Substitutions in a minibinder against a PemK/MazF family toxin

The target is a PemK/MazF family toxin of a type II toxin-antitoxin system.

Target sequence: MRFNSPQDYTGKIVSIKLPYYDTKKSQISYKARPGLIIGCENSQFPCDFTYLPISKMTYESRRHSIYDYELNAHHCKALNLHHNPSFIRCHKVSTIYCNQVNRIIISDLAEMNPEIYKEIKSIFDNFSKQLF

Starting minibinder sequence: FSWSGLSDEDLWYIYTGIYDNADYVKDFSLEELQELLADLLANPPKDPELQKYFDDGEAELKKLIKEKQ

The predicted pose of the binder on its target:
């Protein structure tokens, strides 16, 4: 199945290329991190995607008790996530230009675990009600 | 999506994505598959423990390319 429109990526976990300031090199560098695509700006490329970051969150004190959804070892293996546990950060919604998203997906969360995808949507809906 | 500047951990997701998601990758055009193979070959892992995943991705792309020729 080939993805022909931006909407085809909704519900997919993908690699997202992100800039960061590398303090050791005193310059901008890049990393790729998993993220869950939850929407897109337009019906045709090019456009921005809207996504939720996925993070290993090594320090428990940085985890949000409500908005960081834990993926356990079983889920991480099924979803091809290499860090166990991994967390879907439902309050860290972001946008990214489609050209910084790898078209080869990591996995299809909405297809493989529609109940988790539904929970993510519910958590995000609850978070977004506080905005405005 | 540029593969340049990515760490071995970042590239690992790309290598495994190719063979773990072959159902999606097989629908790419011949030209797109050839571009992916060229990108893969230009970005080998530094960590020898990741070589297997690189090799699996390469083999899958070559198989898919042959099937479209």
């Amino acid at each position: 199945m080939r993805f022909n429109s931006p909407q085809d990526y909704t519900g997919k976990i993908v690699s997202i290329k992100l800039p960061y300031y590398d303090t050791k090199k005193s310059q901008i560098s890049y990393k790729a991190r998993p993220g869950l695509i939850i929407g897109c700006e337009n019906s045709q490329f090019p456009c921005d995607f809207t996504y939720l970051p996925i993070s290993k969150m090594t320090y428990e004190s940085r985890r949000h008790s409500i908005y960081d959804y834990e993926l356990n070892a079983h889920h991480c293996k099924a979803l091809n996530l290499h860090h166990n546990p991994s967390f879907i950060r439902c309050h860290k919604v972001s946008t990214i230009y489609c050209n910084q998203v790898n078209r080869i997906i990591i996995s299809d969360l909405a297809e493989m675990n529609p109940e988790i995808y539904k929970e993510i949507k519910s958590i995000f809906d609850n978070f977004s009600k506080q905005l405005f | 999506f540029s593969w340049s500047g990515l760490s071995d951990e970042d590239l690992w997701y790309i290598y495994t994505g190719i063979y773990d998601n072959a159902d999606y990758v097989k629908d790419f055009s011949l030209e797109e598959l050839q571009e992916l193979l060229a990108d893969l070959l230009a970005n080998p892992p530094k960590d020898p423990e990741l070589q297997k995943y690189f090799d699996d991705g390469e083999a899958e792309l070559k198989k898919l390319i042959k099937e479209k020729q």

All structures and binding effects described here are computed, and none has been tested by experiment.

With the starting design as the reference, the binder substitution N21A reduces predicted binding. N21, in the loop after helix 1, hydrogen bonds to the backbone of target I105 and I106 and rests against I105. Alanine has no amide to make these bonds, which may be why the variant cannot be placed reliably on the target.

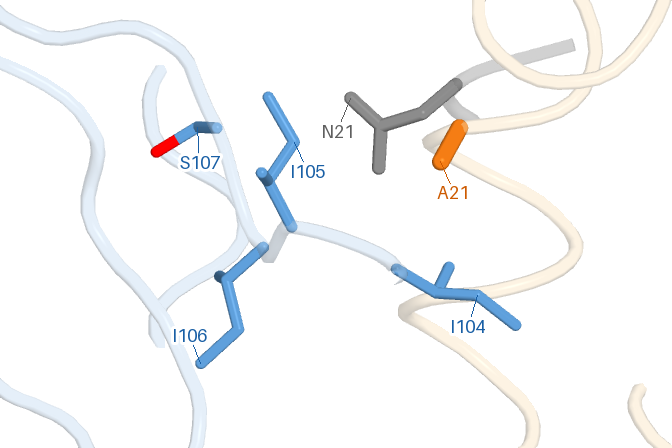
N21A is overlaid on the reference pose, with the old side chain in gray, the new one in orange and target I104, I105, I106 and S107 in blue. The close-ups each come from a single predicted structure, whose polar contacts are dashed; the text follows the consensus of the predictions, so the two can differ.

D27K, in helix 2, leaves predicted binding essentially unchanged and is not adopted. D27 lies against target M1 and R2 and hydrogen bonds to their backbone, whereas K27 keeps only a contact with M1. The aspartate's bonds and negative charge therefore seem to add little in this setting.

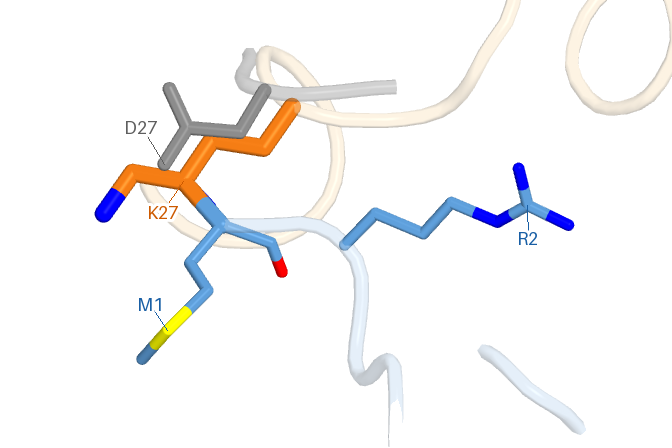
D27K is shown with target M1 and R2.

E32Y comes out behind the reference in the prediction. E32, in helix 3, forms a salt bridge with target R2. Tyrosine replaces the charge with a bulky neutral ring, and the modeled binding mode becomes uncertain. Either the lost charge pairing or the added bulk could be responsible.

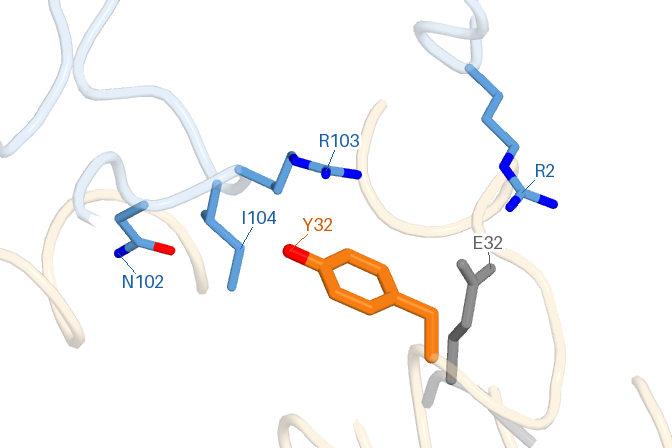
E32Y is overlaid on the reference pose beside target R2, N102, R103 and I104.

The Y13D variant is expected to be a weaker binder. From helix 1, Y13 nestles against target P34, L81, H82 and I106 and hydrogen bonds to the backbone of H82. A short, charged aspartate is probably a poor match for this largely nonpolar patch, and no dependable complex emerges for the variant.

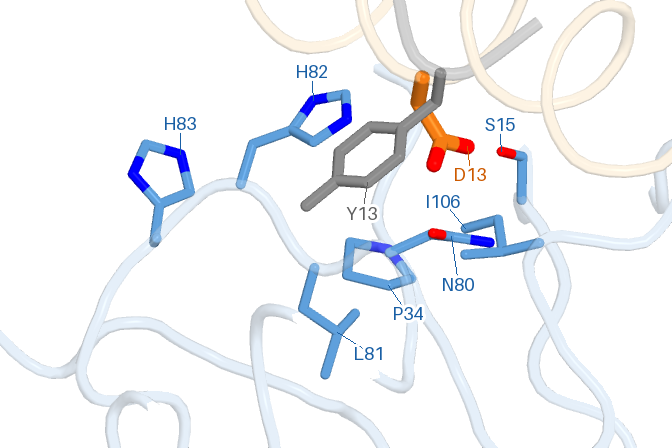
Y13D is superimposed on the reference pose among target residues including P34, L81, H82 and I106.

Y13T also lowers predicted binding. Threonine is uncharged and retains a hydroxyl, but it is much shorter than tyrosine, and the binder's position on the target is left unresolved. It presumably can neither cover the patch around target P34 and I106 nor reach the backbone of H82.

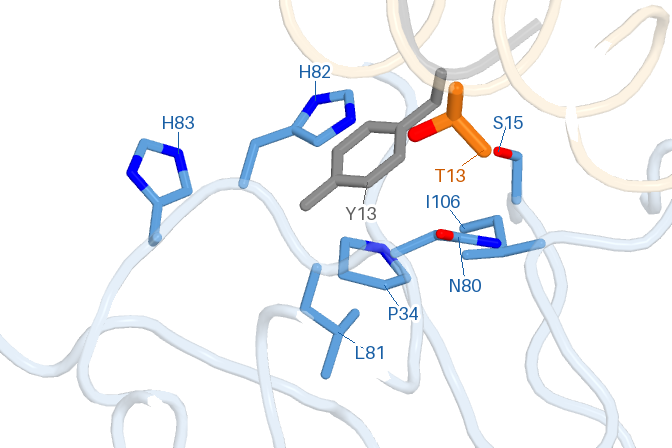
Y13T is overlaid on the reference pose, with target P34, L81, H82 and I106 among the residues drawn.

D23I, in helix 2, gives a poorer predicted binder. D23 meets the target through a hydrogen bond between its own backbone and that of M1, which isoleucine could in principle keep. The variant nevertheless has no well-defined placement, a result that the contacts do not explain.

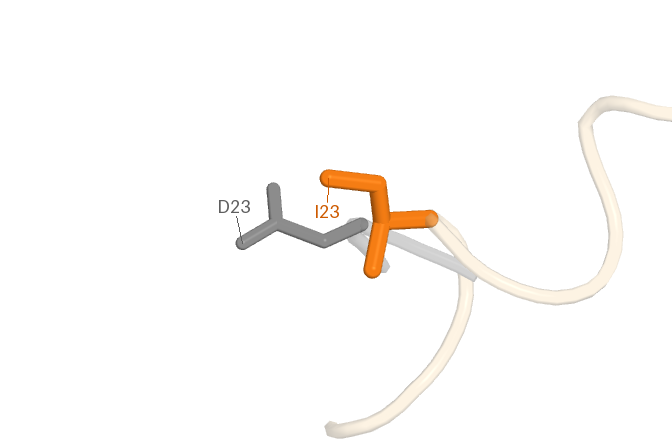
D23I is shown on the binder, with no target residue near enough to be drawn.

Predicted binding is reduced with N21M. Methionine offers more nonpolar surface toward target I105, but its side chain cannot reproduce the asparagine's hydrogen bonds to the I105 and I106 backbone, and the modeled complex is unreliable. Taken with N21A, this suggests that the polar amide matters more here than side chain size.

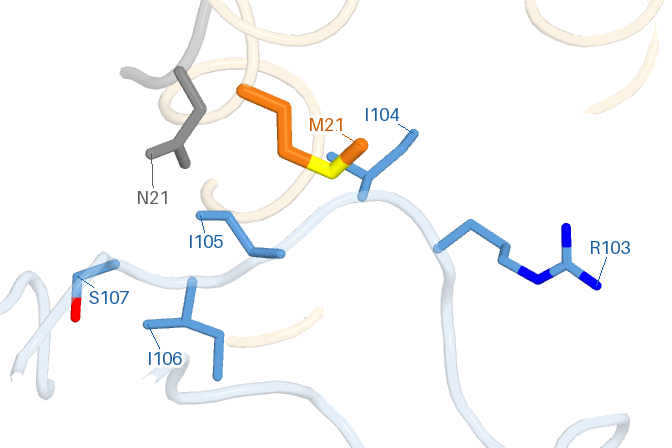
N21M is superimposed on the reference pose along target R103 to S107.

The D10G variant falls behind in the prediction. D10, in helix 1, sits against target K31 and A32, hydrogen bonds to the A32 backbone and forms a salt bridge with R33. With glycine, the binder finds no clear orientation on the target. Loss of the carboxylate beside this basic segment is a likely cause, although glycine may also loosen the helix.

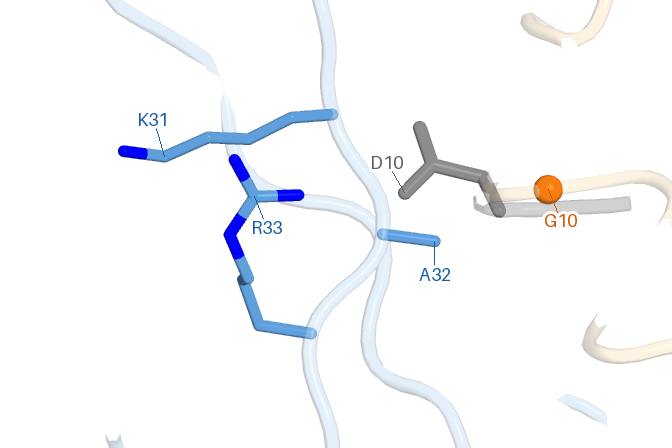
D10G is overlaid on the reference pose next to target K31, A32 and R33.

I18K is a poorer predicted binder than the reference. I18, in helix 1, makes a hydrophobic contact with target I104, while the lysine variant cannot be positioned with any certainty. A flexible, charged side chain is plausibly a poor partner for the nonpolar surface of I104.

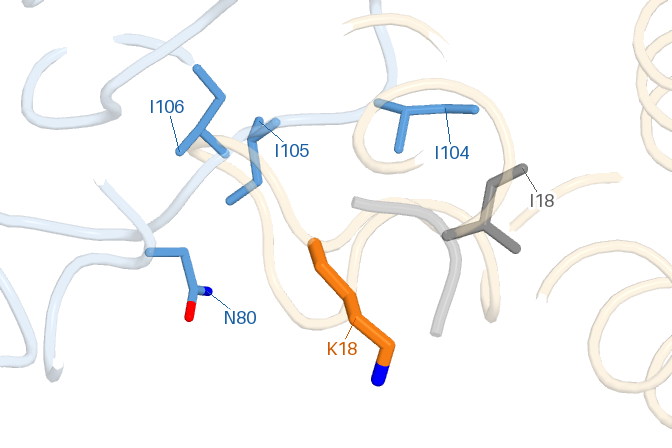
I18K is superimposed on the reference pose with target N80, I104, I105 and I106.

L6K reduces predicted binding. L6 lies in the loop before helix 1 and touches target K17, K31 and A32. The variant's model is too uncertain to assign new contacts, but a lysine here would bring positive charge close to the target's own lysines, so repulsion is a reasonable inference.

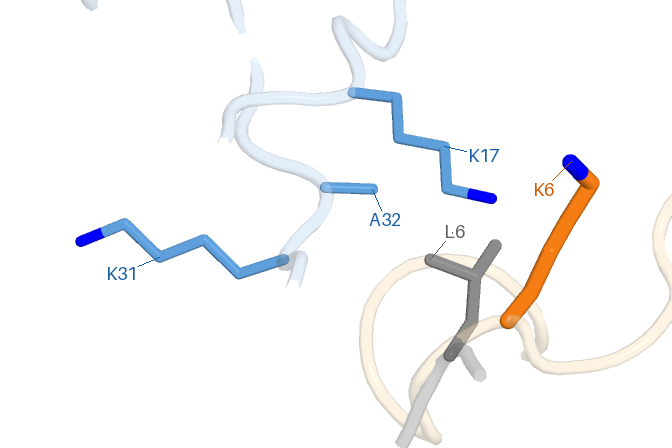
L6K is overlaid on the reference pose beside target K17, K31 and A32.

With S29L, the design is expected to bind more weakly. S29, in the loop between helices 2 and 3, only grazes target R2, yet the leucine variant has no trustworthy placement. So slight a contact does not account for the outcome, and an effect on the binder's own loop is only a possibility.

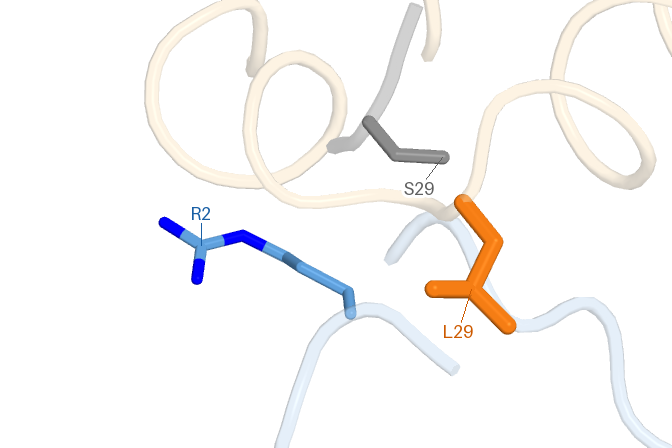
S29L is shown with target R2.

Y13F comes out behind in the prediction. Phenylalanine preserves the ring that lies against target P34, L81, H82 and I106 but lacks the hydroxyl for bonding to the H82 backbone, and the arrangement of the complex becomes doubtful. Together with Y13D and Y13T, this suggests that the site needs both the ring and the hydroxyl at its tip.

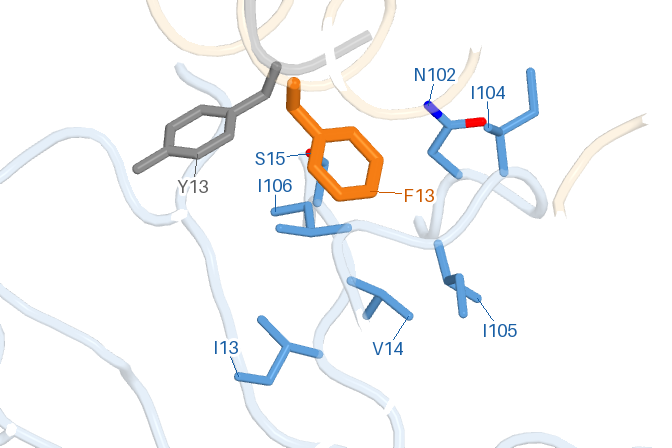
Y13F is superimposed on the reference pose near target residues including S15, N102, I104 and I106.

I18V yields a weaker predicted binder. Valine keeps the branched, nonpolar character of the isoleucine that meets target I104 but is shorter by a carbon, and the variant lacks a reliable binding mode. Since lysine is also unfavorable, the position appears to need both hydrophobicity and sufficient reach.

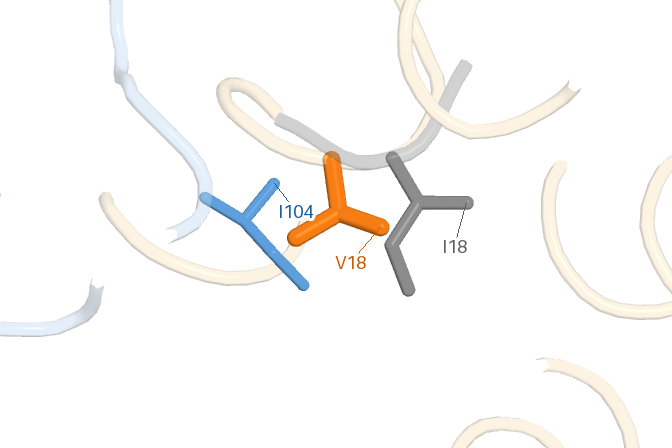
I18V is shown with target I104.

L50Y greatly improves predicted binding and replaces the starting design as the reference. L50, in helix 4, has no consistent contact with the target, and Y50 just brushes target H82. Elsewhere, binder W12 gains a contact with target N80, while binder S4 loses its backbone hydrogen bond to target K17 and binder L6 loses contact with the same lysine. The light touch on H82 hardly explains so large a change. The larger ring may help settle the binder against the target loop spanning N80 to H83.

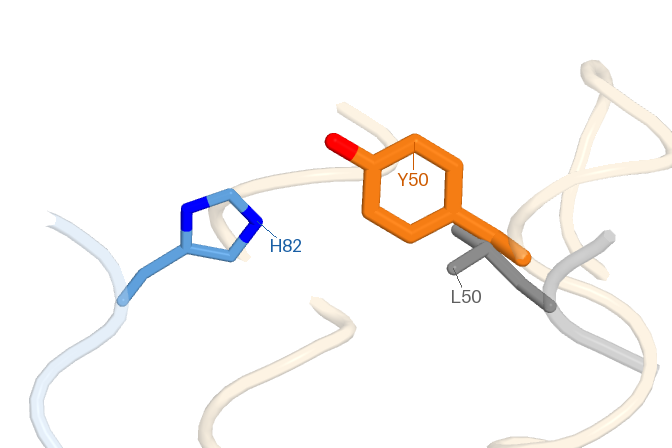
L50Y is shown with target H82.

On the L50Y reference, F1L sharply reduces predicted binding. F1, at the binder's N terminus, lies among target S15, K17, Q100, V101 and N102, and its backbone hydrogen bonds to that of target N99. The leucine variant cannot be docked convincingly. Because leucine is also hydrophobic, the broad, flat shape of the ring is probably what suits this site.

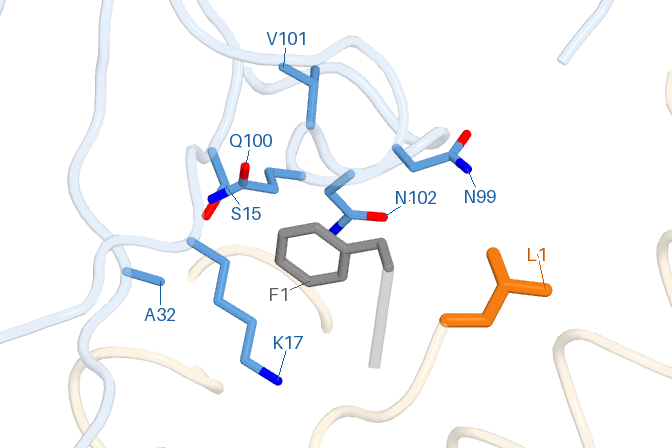
F1L is shown with target S15, K17, A32 and N99 to N102.

D20N comes out ahead in the prediction, making D20N/L50Y the reference. D20, at the end of helix 1, touches target N80, and N20 keeps that contact while adding a hydrogen bond to it. The side chains are nearly the same size, but an amide can donate as well as accept hydrogen bonds and costs less to shield from water. That likely makes it the better partner for a neutral asparagine.

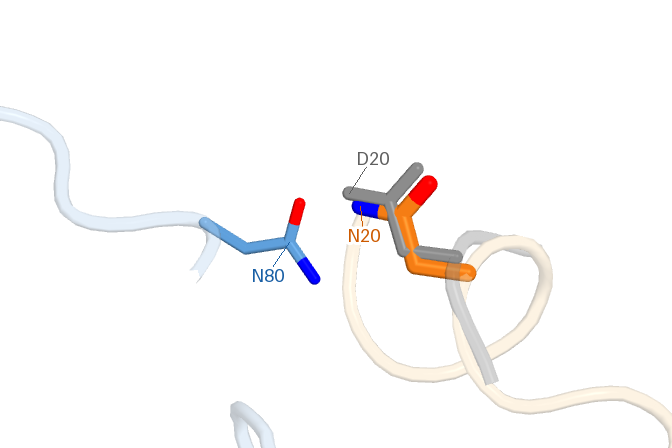
D20N is shown with target N80.

The E9H variant is expected to be a weaker binder than this reference. E9, in helix 1, rests against target H82 and H83 and hydrogen bonds to H83. H9 makes the same contacts, so they do not explain the difference. A carboxylate may simply complement the target histidines better than another imidazole does.

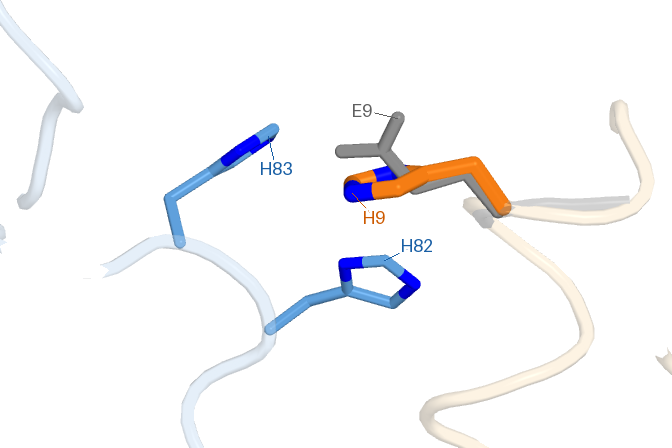
E9H is shown with target H82 and H83.

D27K, now made on D20N/L50Y, improves predicted binding and is carried into the reference. D27 contacts target M1 and R2 and hydrogen bonds to the M1 backbone, whereas K27 lies against target F3. Binder Y24 gains hydrogen bonds to target N4 and D8, and binder S4 regains its backbone bond to target K17, while the salt bridge between binder E32 and target R2 is lost. The gain may come from a better fit between helix 2 and the target's N-terminal segment. The same substitution is neutral in the starting design, so its value appears to depend on L50Y, D20N or both.

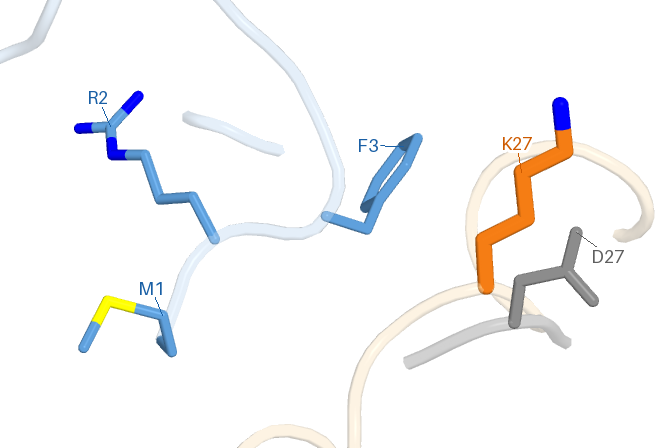
D27K is shown with target M1, R2 and F3.

Y24F is a poorer predicted binder than D20N/D27K/L50Y. Y24, in helix 2, contacts target F3, K12 and I105 and hydrogen bonds to N4, D8 and Y9. F24 touches target Y9, K12 and I105 but makes none of these bonds. Binder F1, L6 and E9 also lose their packing against target S15, K31 and H83, respectively. A new contact between binder E32 and target M1 and a salt bridge between binder E35 and target R103 apparently do not compensate, which suggests that the hydroxyl helps organize this side of the interface.

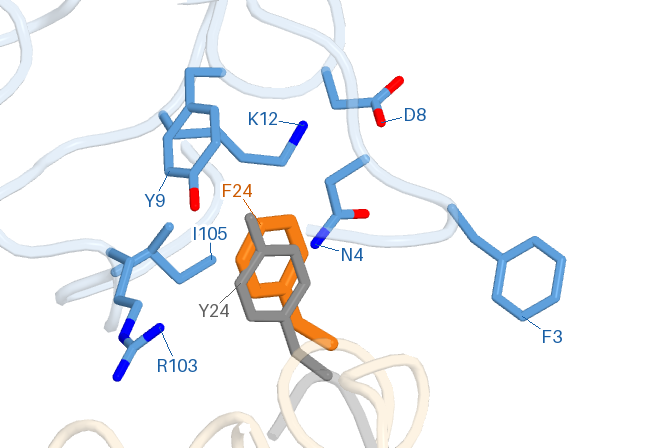
Y24F is shown with target F3, N4, D8, Y9, K12, R103 and I105.

The highest-ranked design of the series is D20N/D27K/L50Y. It is a far better predicted binder than the starting design, and its interface is modeled with confidence.

Final minibinder sequence: FSWSGLSDEDLWYIYTGIYNNADYVKKFSLEELQELLADLLANPPKDPEYQKYFDDGEAELKKLIKEKQ

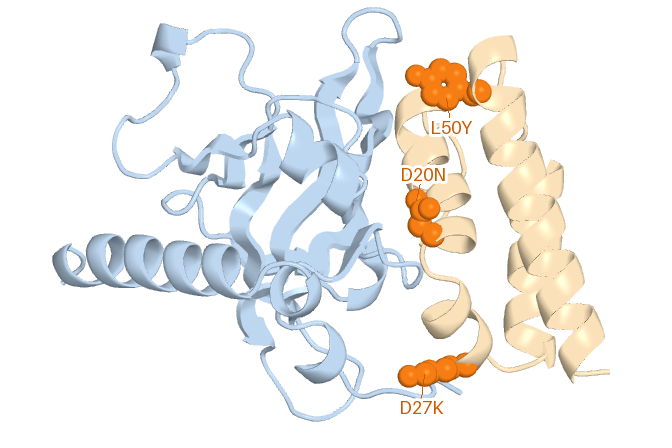
The whole final complex is shown with the target in pale blue, the binder in pale orange and the side chains changed by D20N/D27K/L50Y as orange spheres.

Against this target, the predictions favor aromatic side chains at binder positions 1, 13 and 24. Phenylalanine at position 1 fits between target S15, K17 and the stretch from Q100 to N102. Tyrosine at position 13 covers the patch formed by target P34, L81, H82 and I106, and tyrosine at position 24 engages target F3, K12 and I105, each combining ring contact with hydrogen bonding. Target I104 is best met by nonpolar side chains, with isoleucine preferred at position 18 and binder V25, F28 and L36 also in contact in the final model. Tyrosine is strongly favored over leucine at position 50 and hydrogen bonds to target H82 in the final design, although the reason for the size of its benefit is uncertain.

At the polar positions, the predictions favor asparagine at 21 for the backbone of target I105 and I106, and asparagine at 20 for target N80. Acidic residues are preferred at position 10 beside target R33, at position 9 beside target H82 and H83, and at position 32, whose salt bridge partner is target R2 in the starting design and R103 in the final one. Lysine at position 27, against target F3, is favored when N20 and Y50 are present.

The predictions disfavor removing the aromatic rings or the hydroxyls of Y13 and Y24, replacing the N21 amide or the acids at positions 9, 10 and 32, shortening I18, and putting lysine in place of L6 or I18. They also disfavor isoleucine at position 23 and leucine at position 29, for reasons the contacts leave open. Most substitutions in the starting design leave the whole complex uncertain, so they indicate which residues to keep more firmly than they show why.